A surface made mostly of polar loops poses a chemical problem: its side chains are already well served by water, and a binder must repay the cost of displacing it. The target here, a RidA family protein from Rhodobacterales, presented such a site, with a few hydrophobic groups scattered among the charges, amides and hydroxyls of its loops and an adjoining helix.

Target sequence: MVNSIYSKNLPTHENPIPHAAKVNNLIMSSAISGKDKNTGLYSPEKESQIKIAFKYFRELLASCNCSPQDVIKIDMFFQDKNDRTLVNKFWEETYPNINLRPARHSHQSALPKGCIFQITFTALKKD

Starting minibinder, 64 residues: QQDQDDDDDDVNYPGFKGMTKRARVLRALANWQQKLKNGEVKTKDDWDDLYVYLQQLAAVDAAQ

Predicted complex (target, then binder):
């Protein structure tokens, strides 16, 4: 049976969806963006948005009783796919060991106004 | 990968009702200043929050 996960550390979704869903040890997230929880705004600086999205990525994993090491796939969504190289700094900080990185796939998508970047992840929590 | 599930409307969060974008940023700055006064600004992330709020304020003011 699916268990919905709502995190108080992330912005509330407008639609009636959880931040993540879990079945046994399998966890899949909804979209994670750099929307500032305290203002409801996106930073005009792309690196700040990406940094905030990675912060929420870590916080949602913690709310799922997981860590970045439990993630097996990250899908990244860009308003402008040329921005995917801006992610690499935060990616390498999160996953410094090249042999322990999850799968990563970049997509170009129509995102909400002001949003340049979103993440979804799939994680398998280890017992 | 569309935004049909996404948070497009910045007035959906209950704490934002009746507030302009500028008012929300100024409240966040005031709260941050209170944290500083209380000795609760301790990490790089806390200082990065200030930077982000200042960027947001500049963007809101440039749009007016």
């Amino acid at each position: 049976m699916v268990n919905s996960i709502y995190s108080k550390n992330l912005p509330t979704h407008e639609n009636p969806i959880p931040h993540a869903a879990k079945v046994n040890n399998l966890i899949m997230s909804s979209a994670i963006s750099g929307k500032d929880k305290n203002t409801g705004l996106y930073s005009p600086e792309k690196e700040s948005q990406i940094k905030i999205a990675f912060k929420y990525f870590r916080e949602l994993l913690a709310s799922c009783n997981c860590s970045p090491q439990d993630v097996i796939k990250i899908d990244m969504f860009f308003q402008d796919k040329n921005d995917r190289t801006l992610v690499n700094k935060f990616w390498e900080e999160t996953y410094p060991n090249i042999n322990l990185r999850p799968a990563r796939h970049s997509h170009q998508s129509a995102l909400p106004k002001g949003c340049i970047f979103q993440i979804t992840f799939t994680a398998l929590k280890k017992d | 990968q569309q935004d049909q599930d996404d948070d497009d409307d910045d007035v959906n969060y209950p704490g934002f009702k009746g507030m302009t974008k500028r008012a929300r940023v100024l409240r966040a700055l005031a709260n941050w200043q209170q944290k500083l006064k209380n000795g609760e600004v301790k990490t790089k992330d806390d200082w990065d929050d200030l930077y982000v709020y200042l960027q947001q304020l500049a963007a809101v003011d440039a749009a007016q």

All structures were modelled, and their binding was predicted rather than measured. Each design was made from, and compared with, the best one so far, called the reference.

## Design 1

The swaps D6→Q and Y13→N replaced an aspartate that grazed target E14 and N15 and a loop tyrosine that grazed target T12. With them, the design was predicted to roughly match the reference, which was retained. Q6 still brushed target E14, and N13 target T12, suggesting that neither position mattered much in this pose.

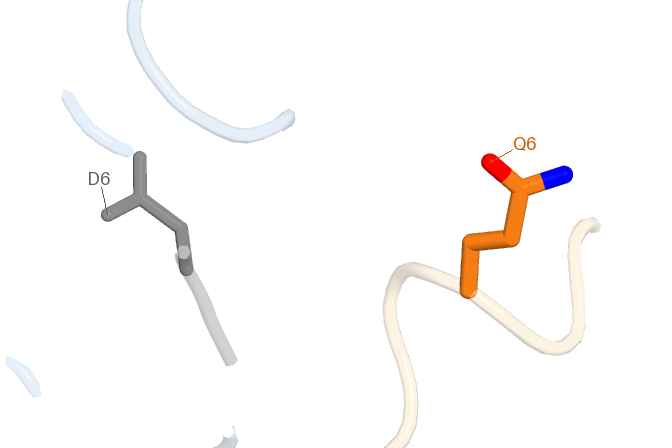
D6→Q, with the old binder laid onto the new pose, the old side chain gray and the new orange; target residues, otherwise blue, are too distant to appear. These views use one predicted model apiece and draw its polar contacts as dashes; only those that persist from model to model count as bonds in the text.

## Design 2

K21→R and A28→L altered helix 2, where K21 lay against target L41 and A28 skimmed target N38 and T39. In helix 3, Y53→F and Q55→L replaced residues hydrogen-bonded to target N38 and to target S43, E45 and S48, respectively. Given these swaps, predicted binding dropped sharply. No reliable pose emerged, although removing the hydrogen-bonding groups was a plausible cause.

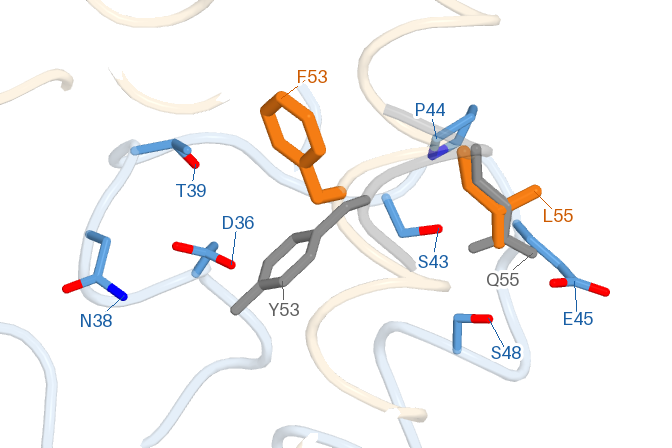
Q55→L and Y53→F, with target N38, T39, S43, E45 and S48.

## Design 3

D8→E changed a helix 1 residue resting on target P112, and Q56→I a helix 3 residue that hydrogen-bonded to target D36 and T39 and touched L41. Computed binding afterwards was greatly improved, and this design became the reference.

In a shifted pose, I56 lay against target L41, Y42 and S43, while E8 made only glancing contacts. Binder V52 and Y53 settled onto target D36, and Y53 onto N38, although binder Q55 lost its hydrogen bond to target E45. A compact hydrophobic group probably suited the leucine and tyrosine patch better than an amide, but neither swap was tested alone.

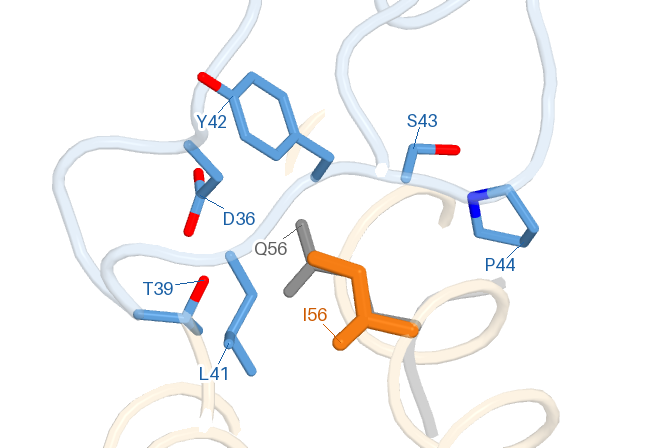
Q56→I, with target D36, T39, L41, Y42 and S43.

## Design 4

D5→W, Y13→K, F16→T and Y53→W came together. D5 had no lasting partner, Y13 now met target E14 and K35, F16 covered target N38, T39 and G40, and Y53 hydrogen-bonded to target N38. The reference was predicted to remain much the better binder. W5 reached target P112, but the pose moved, T16 lost contact, and K13 and W53 touched only lightly. Losing the aromatic packing along the target's loops probably outweighed the gains.

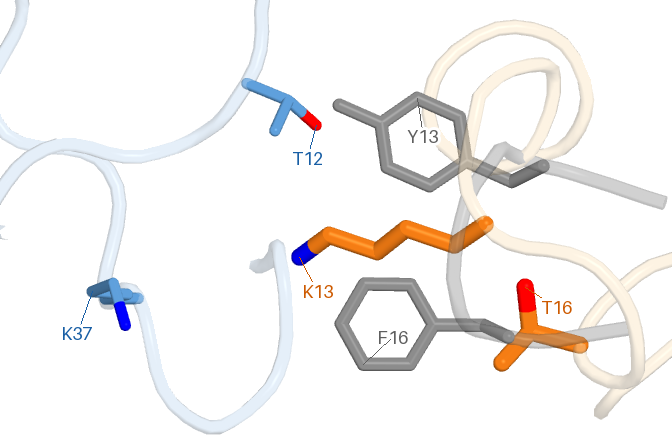
Y13→K and F16→T, with target T12 and K37 and the old binder laid onto the new pose.

## Design 5

D5→E changed the unengaged loop aspartate, and V60→M a helix 3 valine that grazed target L41. Predicted binding stayed about level, and neither swap was kept. E5 only brushed target E14 and M60 target L41, so the longer side chains apparently buried little extra surface.

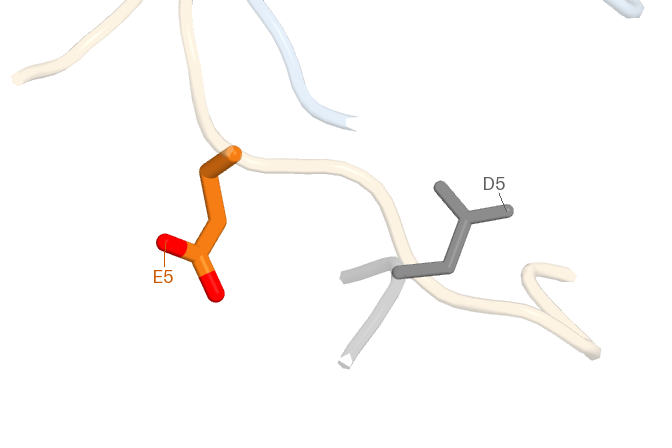
D5→E, with the old binder laid onto the new pose and no target residue near enough to draw.

## Design 6

This design combined Y13→M, A28→V, D49→E and V52→N. Y13 had hydrogen-bonded to target K35, A28 and D49 had made faint contacts, and V52 had rested on target D36 and I52. Modelled binding was greatly reduced. N52 hydrogen-bonded to target S43 in an altered pose, but M13 hardly engaged, and the salt bridge from binder D48 to target K51 disappeared. A polar amide may have been a poor substitute for valine beside the target's isoleucine.

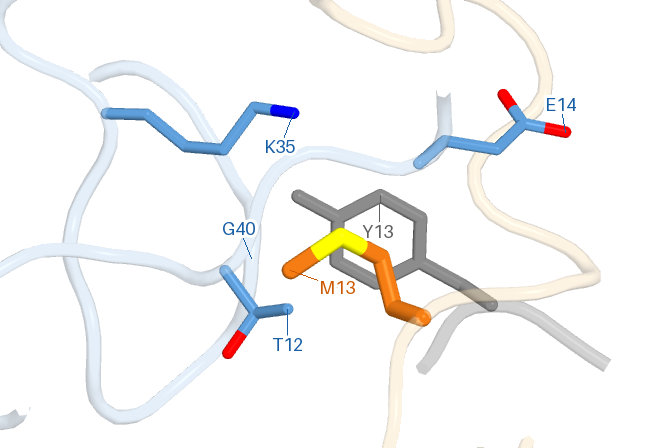
Y13→M, with target T12, E14, K35 and G40.

## Design 7

Q4→D, D5→T and D7→E changed residues with little or no contact, while Y13→L replaced the ring against target E14 and K35. The result was expected to bind about as well as the reference, which stayed. L13 kept the packing on target E14, suggesting that the tyrosine's hydrogen bond was dispensable. T5 gained target P112 and Q118, perhaps offset by E7 bringing negative charge near target E14.

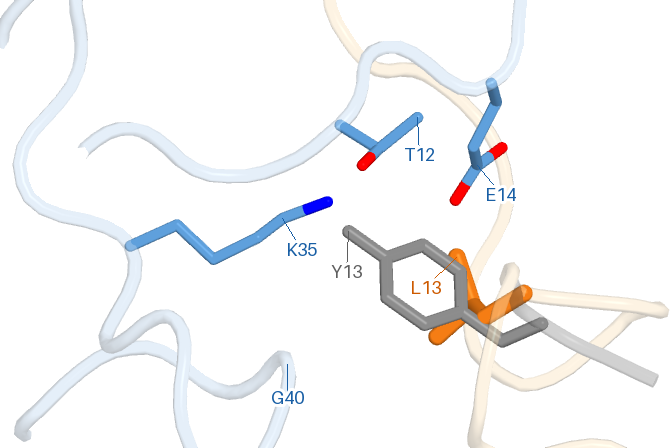
Y13→L, with target T12, E14, K35 and G40.

## Design 8

D6→Q and V60→F altered marginal contacts, while K21→Y and R24→T replaced the helix 2 residues lying on target L41 and T39, respectively. Predicted binding fell steeply. Y21 and T24 kept those partners, but the binder shifted, parting its Y13 from target E14 and its F16 from target N38 and G40. The cost therefore seemed indirect, paid in the binder's loop.

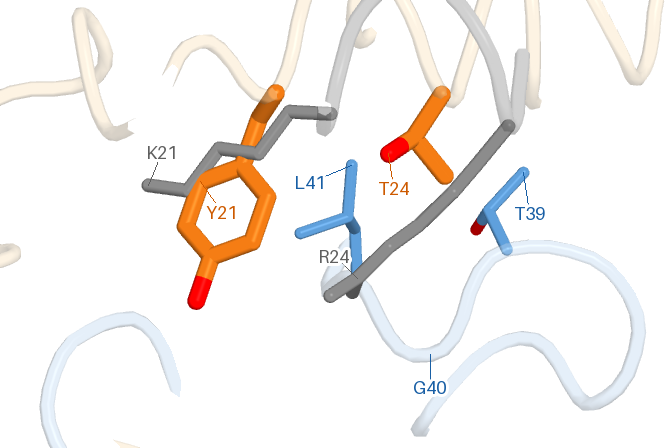
R24→T and K21→Y, with target T39, G40 and L41.

## Design 9

Q4→D, V11→R and Y51→K changed residues then making little or no contact. Alongside them, Q55→E replaced a glutamine that hydrogen-bonded to target S43 and S48 and lay against P44 and E45. Computed binding was improved, and all four swaps passed into the new reference.

E55 kept the same partners, binder K51 grazed target S48, and D4 and R11 stayed free. A carboxylate may accept stronger hydrogen bonds from serine hydroxyls than an amide does, but the nearly unchanged contacts did not identify the source of the gain.

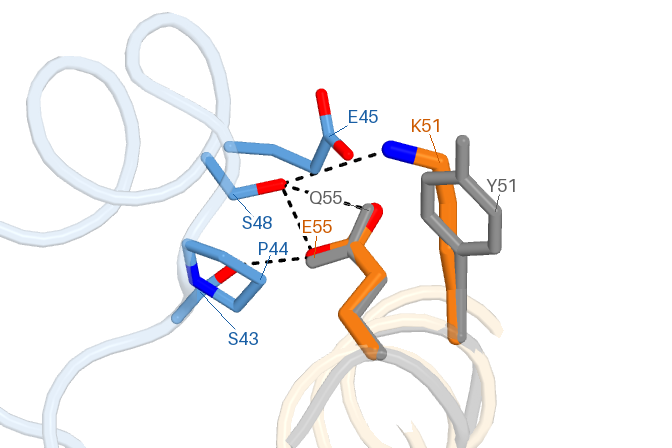
Q55→E and Y51→K, with target S43, P44, E45 and S48.

## Design 10

P14→M and F16→H changed loop residues resting on target T12 and target N38 to G40. K44→R altered a positive charge near target K51, and I56→A shortened the side chain on target L41 to S43. The reference was predicted to bind far better. The model could not place this binder reliably; loss of hydrophobic bulk at positions 16 and 56, or of proline's rigidity, may have contributed.

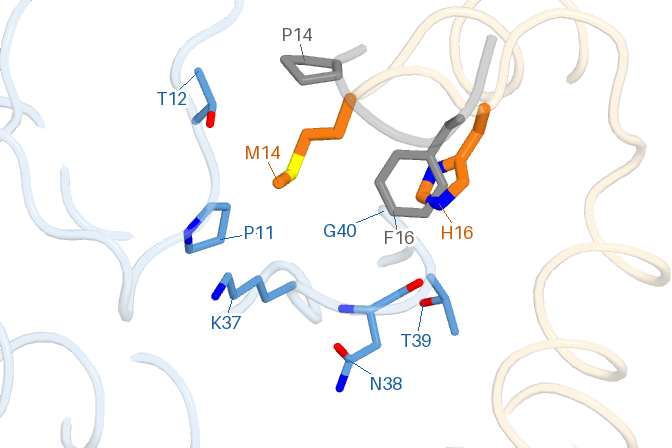
F16→H and P14→M, with target T12, N38, T39 and G40.

## Design 11

K44→E reversed the charge beside target K51, and I56→Y put a large ring where isoleucine met target L41, Y42 and S43. Given this pair, predicted binding dropped heavily. E44 did form a salt bridge with target K51, and Y56 spread across the loop, hydrogen-bonding to the backbone of target L41. However, the pose shifted and binder V52 and Y53 left target D36. The ring may have made its contacts at its neighbours' expense.

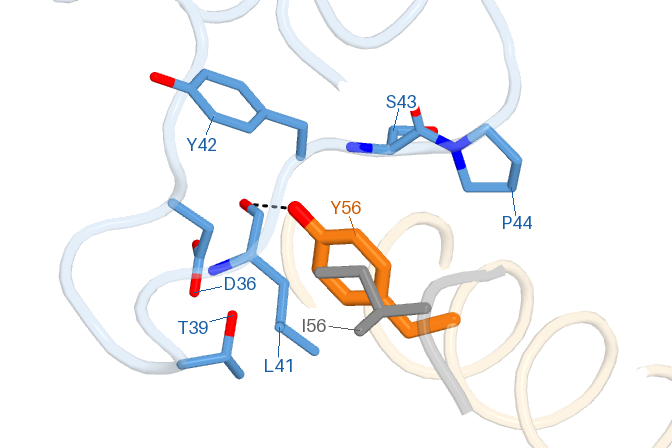
I56→Y, with target D36, T39 and L41 to P44.

## Design 12

The swaps were D6→N, Y13→S, R24→N and E55→D. The old residues had respectively grazed target K113, covered target E14, rested on target T39 and hydrogen-bonded to target S43 and S48. Modelled binding was reduced. In a changed pose, S13 lost contact, and D55 lost the serine hydrogen bonds while sitting near the like charge of target E45. Aspartate, one methylene shorter than glutamate, probably lacked the reach.

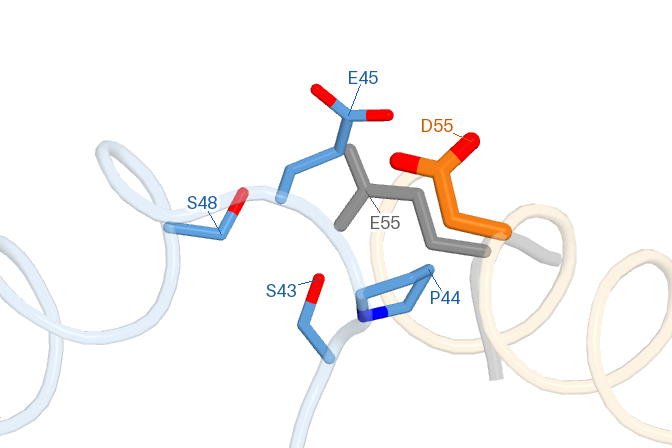
E55→D, with target S43, P44, E45 and S48.

## Design 13

K21→E and R24→K changed the residues on target L41 and T39, K44→R the lysine near target K51, and I56→M the isoleucine on target L41 to S43. In the prediction, the reference remained far ahead. M56 extended to target D36 and T39, binder V52 and Y53 lost target D36, and K24 moved to target L41. Like tyrosine, methionine may have crowded the adjacent packing.

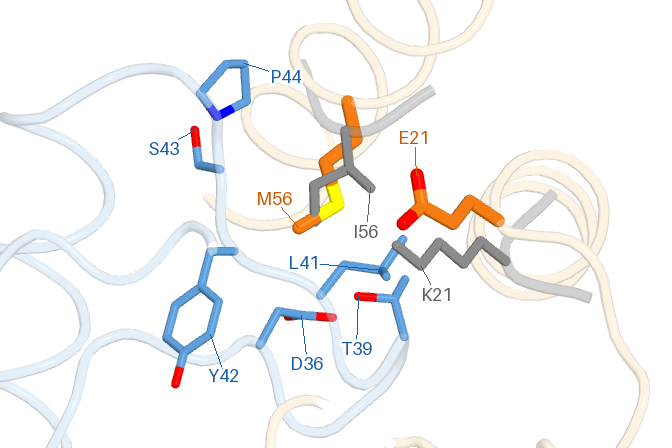
I56→M and K21→E, with target D36, T39, L41 and Y42.

## Design 14

Y13→K and R24→E replaced side chains lying on target E14 and T39, respectively. Predicted binding declined. K13 found no steady partner, despite the opposite charge of target E14, and E24 only skimmed the surface. As the pose moved, binder P14 and F16 also lost packing, suggesting that one or both old residues had helped to seat the loop.

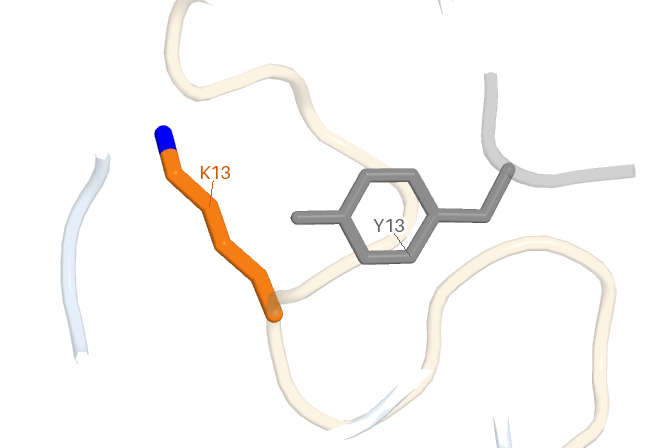
Y13→K, with the old binder laid onto the new pose and no target residue near enough to draw.

## Design 15

R24→L and A28→Q altered helix 2, where arginine leaned on target T39 and alanine lightly met target N38 and T39. Computed binding afterwards was much weaker. Q28 hydrogen-bonded to the backbone of target N38, but L24 scarcely reached target T39, and binder Y53 left target D36 as the pose shifted. Added bulk at 28 or lost reach at 24 could have unseated the helix.

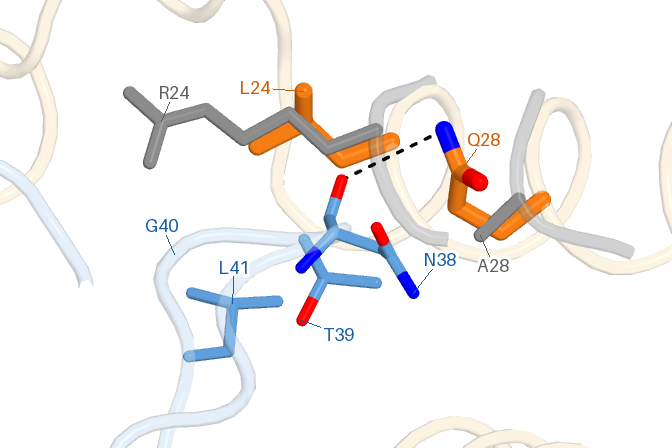
A28→Q and R24→L, with target N38 to L41.

## Design 16

F16→L, V52→I, E55→Q and I56→L made conservative changes opposite, in turn, target N38 to G40, D36 and I52, S43 and S48, and L41 to S43. The reference was expected to stay the better binder. Binder I52 added target S48 and Q55 kept the serine hydrogen bonds, but L16 held only target T39, and L56 lost target Y42 and S43. Leucine apparently reproduced neither the flat ring nor isoleucine's branching.

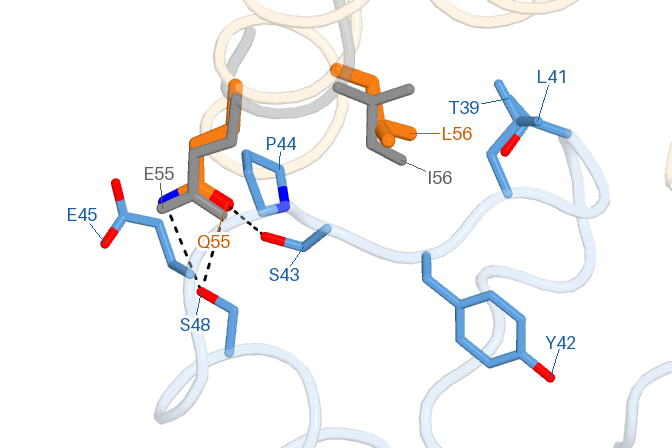
I56→L and E55→Q, with target L41, Y42, S43 and S48.

## Design 17

R24→E reversed the charge on the residue against target T39, and A28→G removed the methyl group skimming target N38 and T39. Predicted binding fell sharply. Both new residues made only faint contact, and binder P14 and F16 lost packing in a shifted pose, as in Design 14, which shared R24→E. Glycine may also have destabilized helix 2.

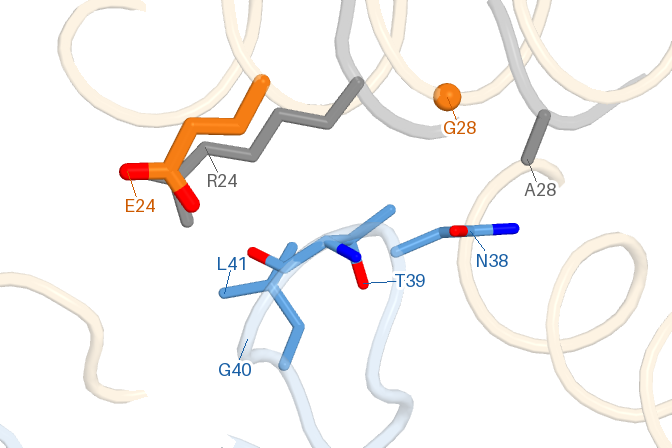
R24→E and A28→G, with target N38 to L41.

## Design 18

K21→R and I56→M changed residues that shared target L41, with I56 also touching target Y42 and S43. Modelled binding was reduced. R21 kept its partner and M56 again spread to target D36 and T39, while binder V52 lost target D36 and the binder's loop lost target T12 and G40. The recurrence pointed towards methionine's length as a liability, without isolating it.

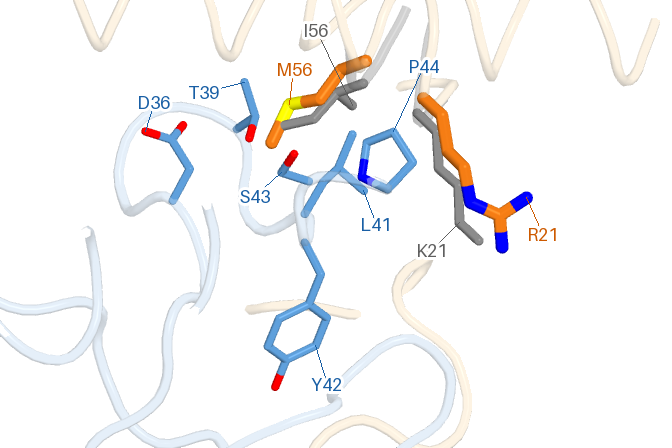
I56→M and K21→R, with target D36, T39, L41 and Y42.

## The resulting interface

Design 9 was the best overall and was predicted to bind far better than the start. It carried D8→E and Q56→I from Design 3, plus Q4→D, V11→R, Y51→K and Q55→E.

Final sequence: QQDDDDDEDDRNYPGFKGMTKRARVLRALANWQQKLKNGEVKTKDDWDDLKVYLEILAAVDAAQ

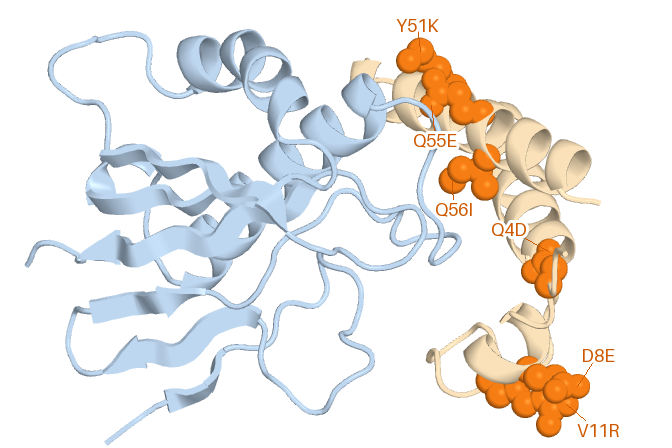
The final complex, with the target pale blue, the binder pale orange and side chains that differ from the start as orange spheres.

Because swaps always came in groups, the preferences of single positions remained inferences. On binder helix 3, the predictions favored compact, branched isoleucine at 56 against target L41, Y42 and S43, and glutamate at 55, long enough to reach target S43 and S48. Beside them, they favored keeping hydrophobic V52 on target D36 and I52, Y53 hydrogen-bonded to target N38, and D48 paired with target K51. Elsewhere in the binder, they favored aromatic F16 across target N38 to G40, arginine at 24 on target T39, alanine at 28, and a side chain at 13, such as tyrosine or leucine, able to lie against target E14.

The predictions offered little reward for changing peripheral binder positions such as 5, 6 and 60. They weighed against enlarging or trimming 56, shortening 55, making 52 polar, or replacing F16 or R24, and against buying a new hydrogen bond or salt bridge at the price of the packing along the target's loop from D36 to S43.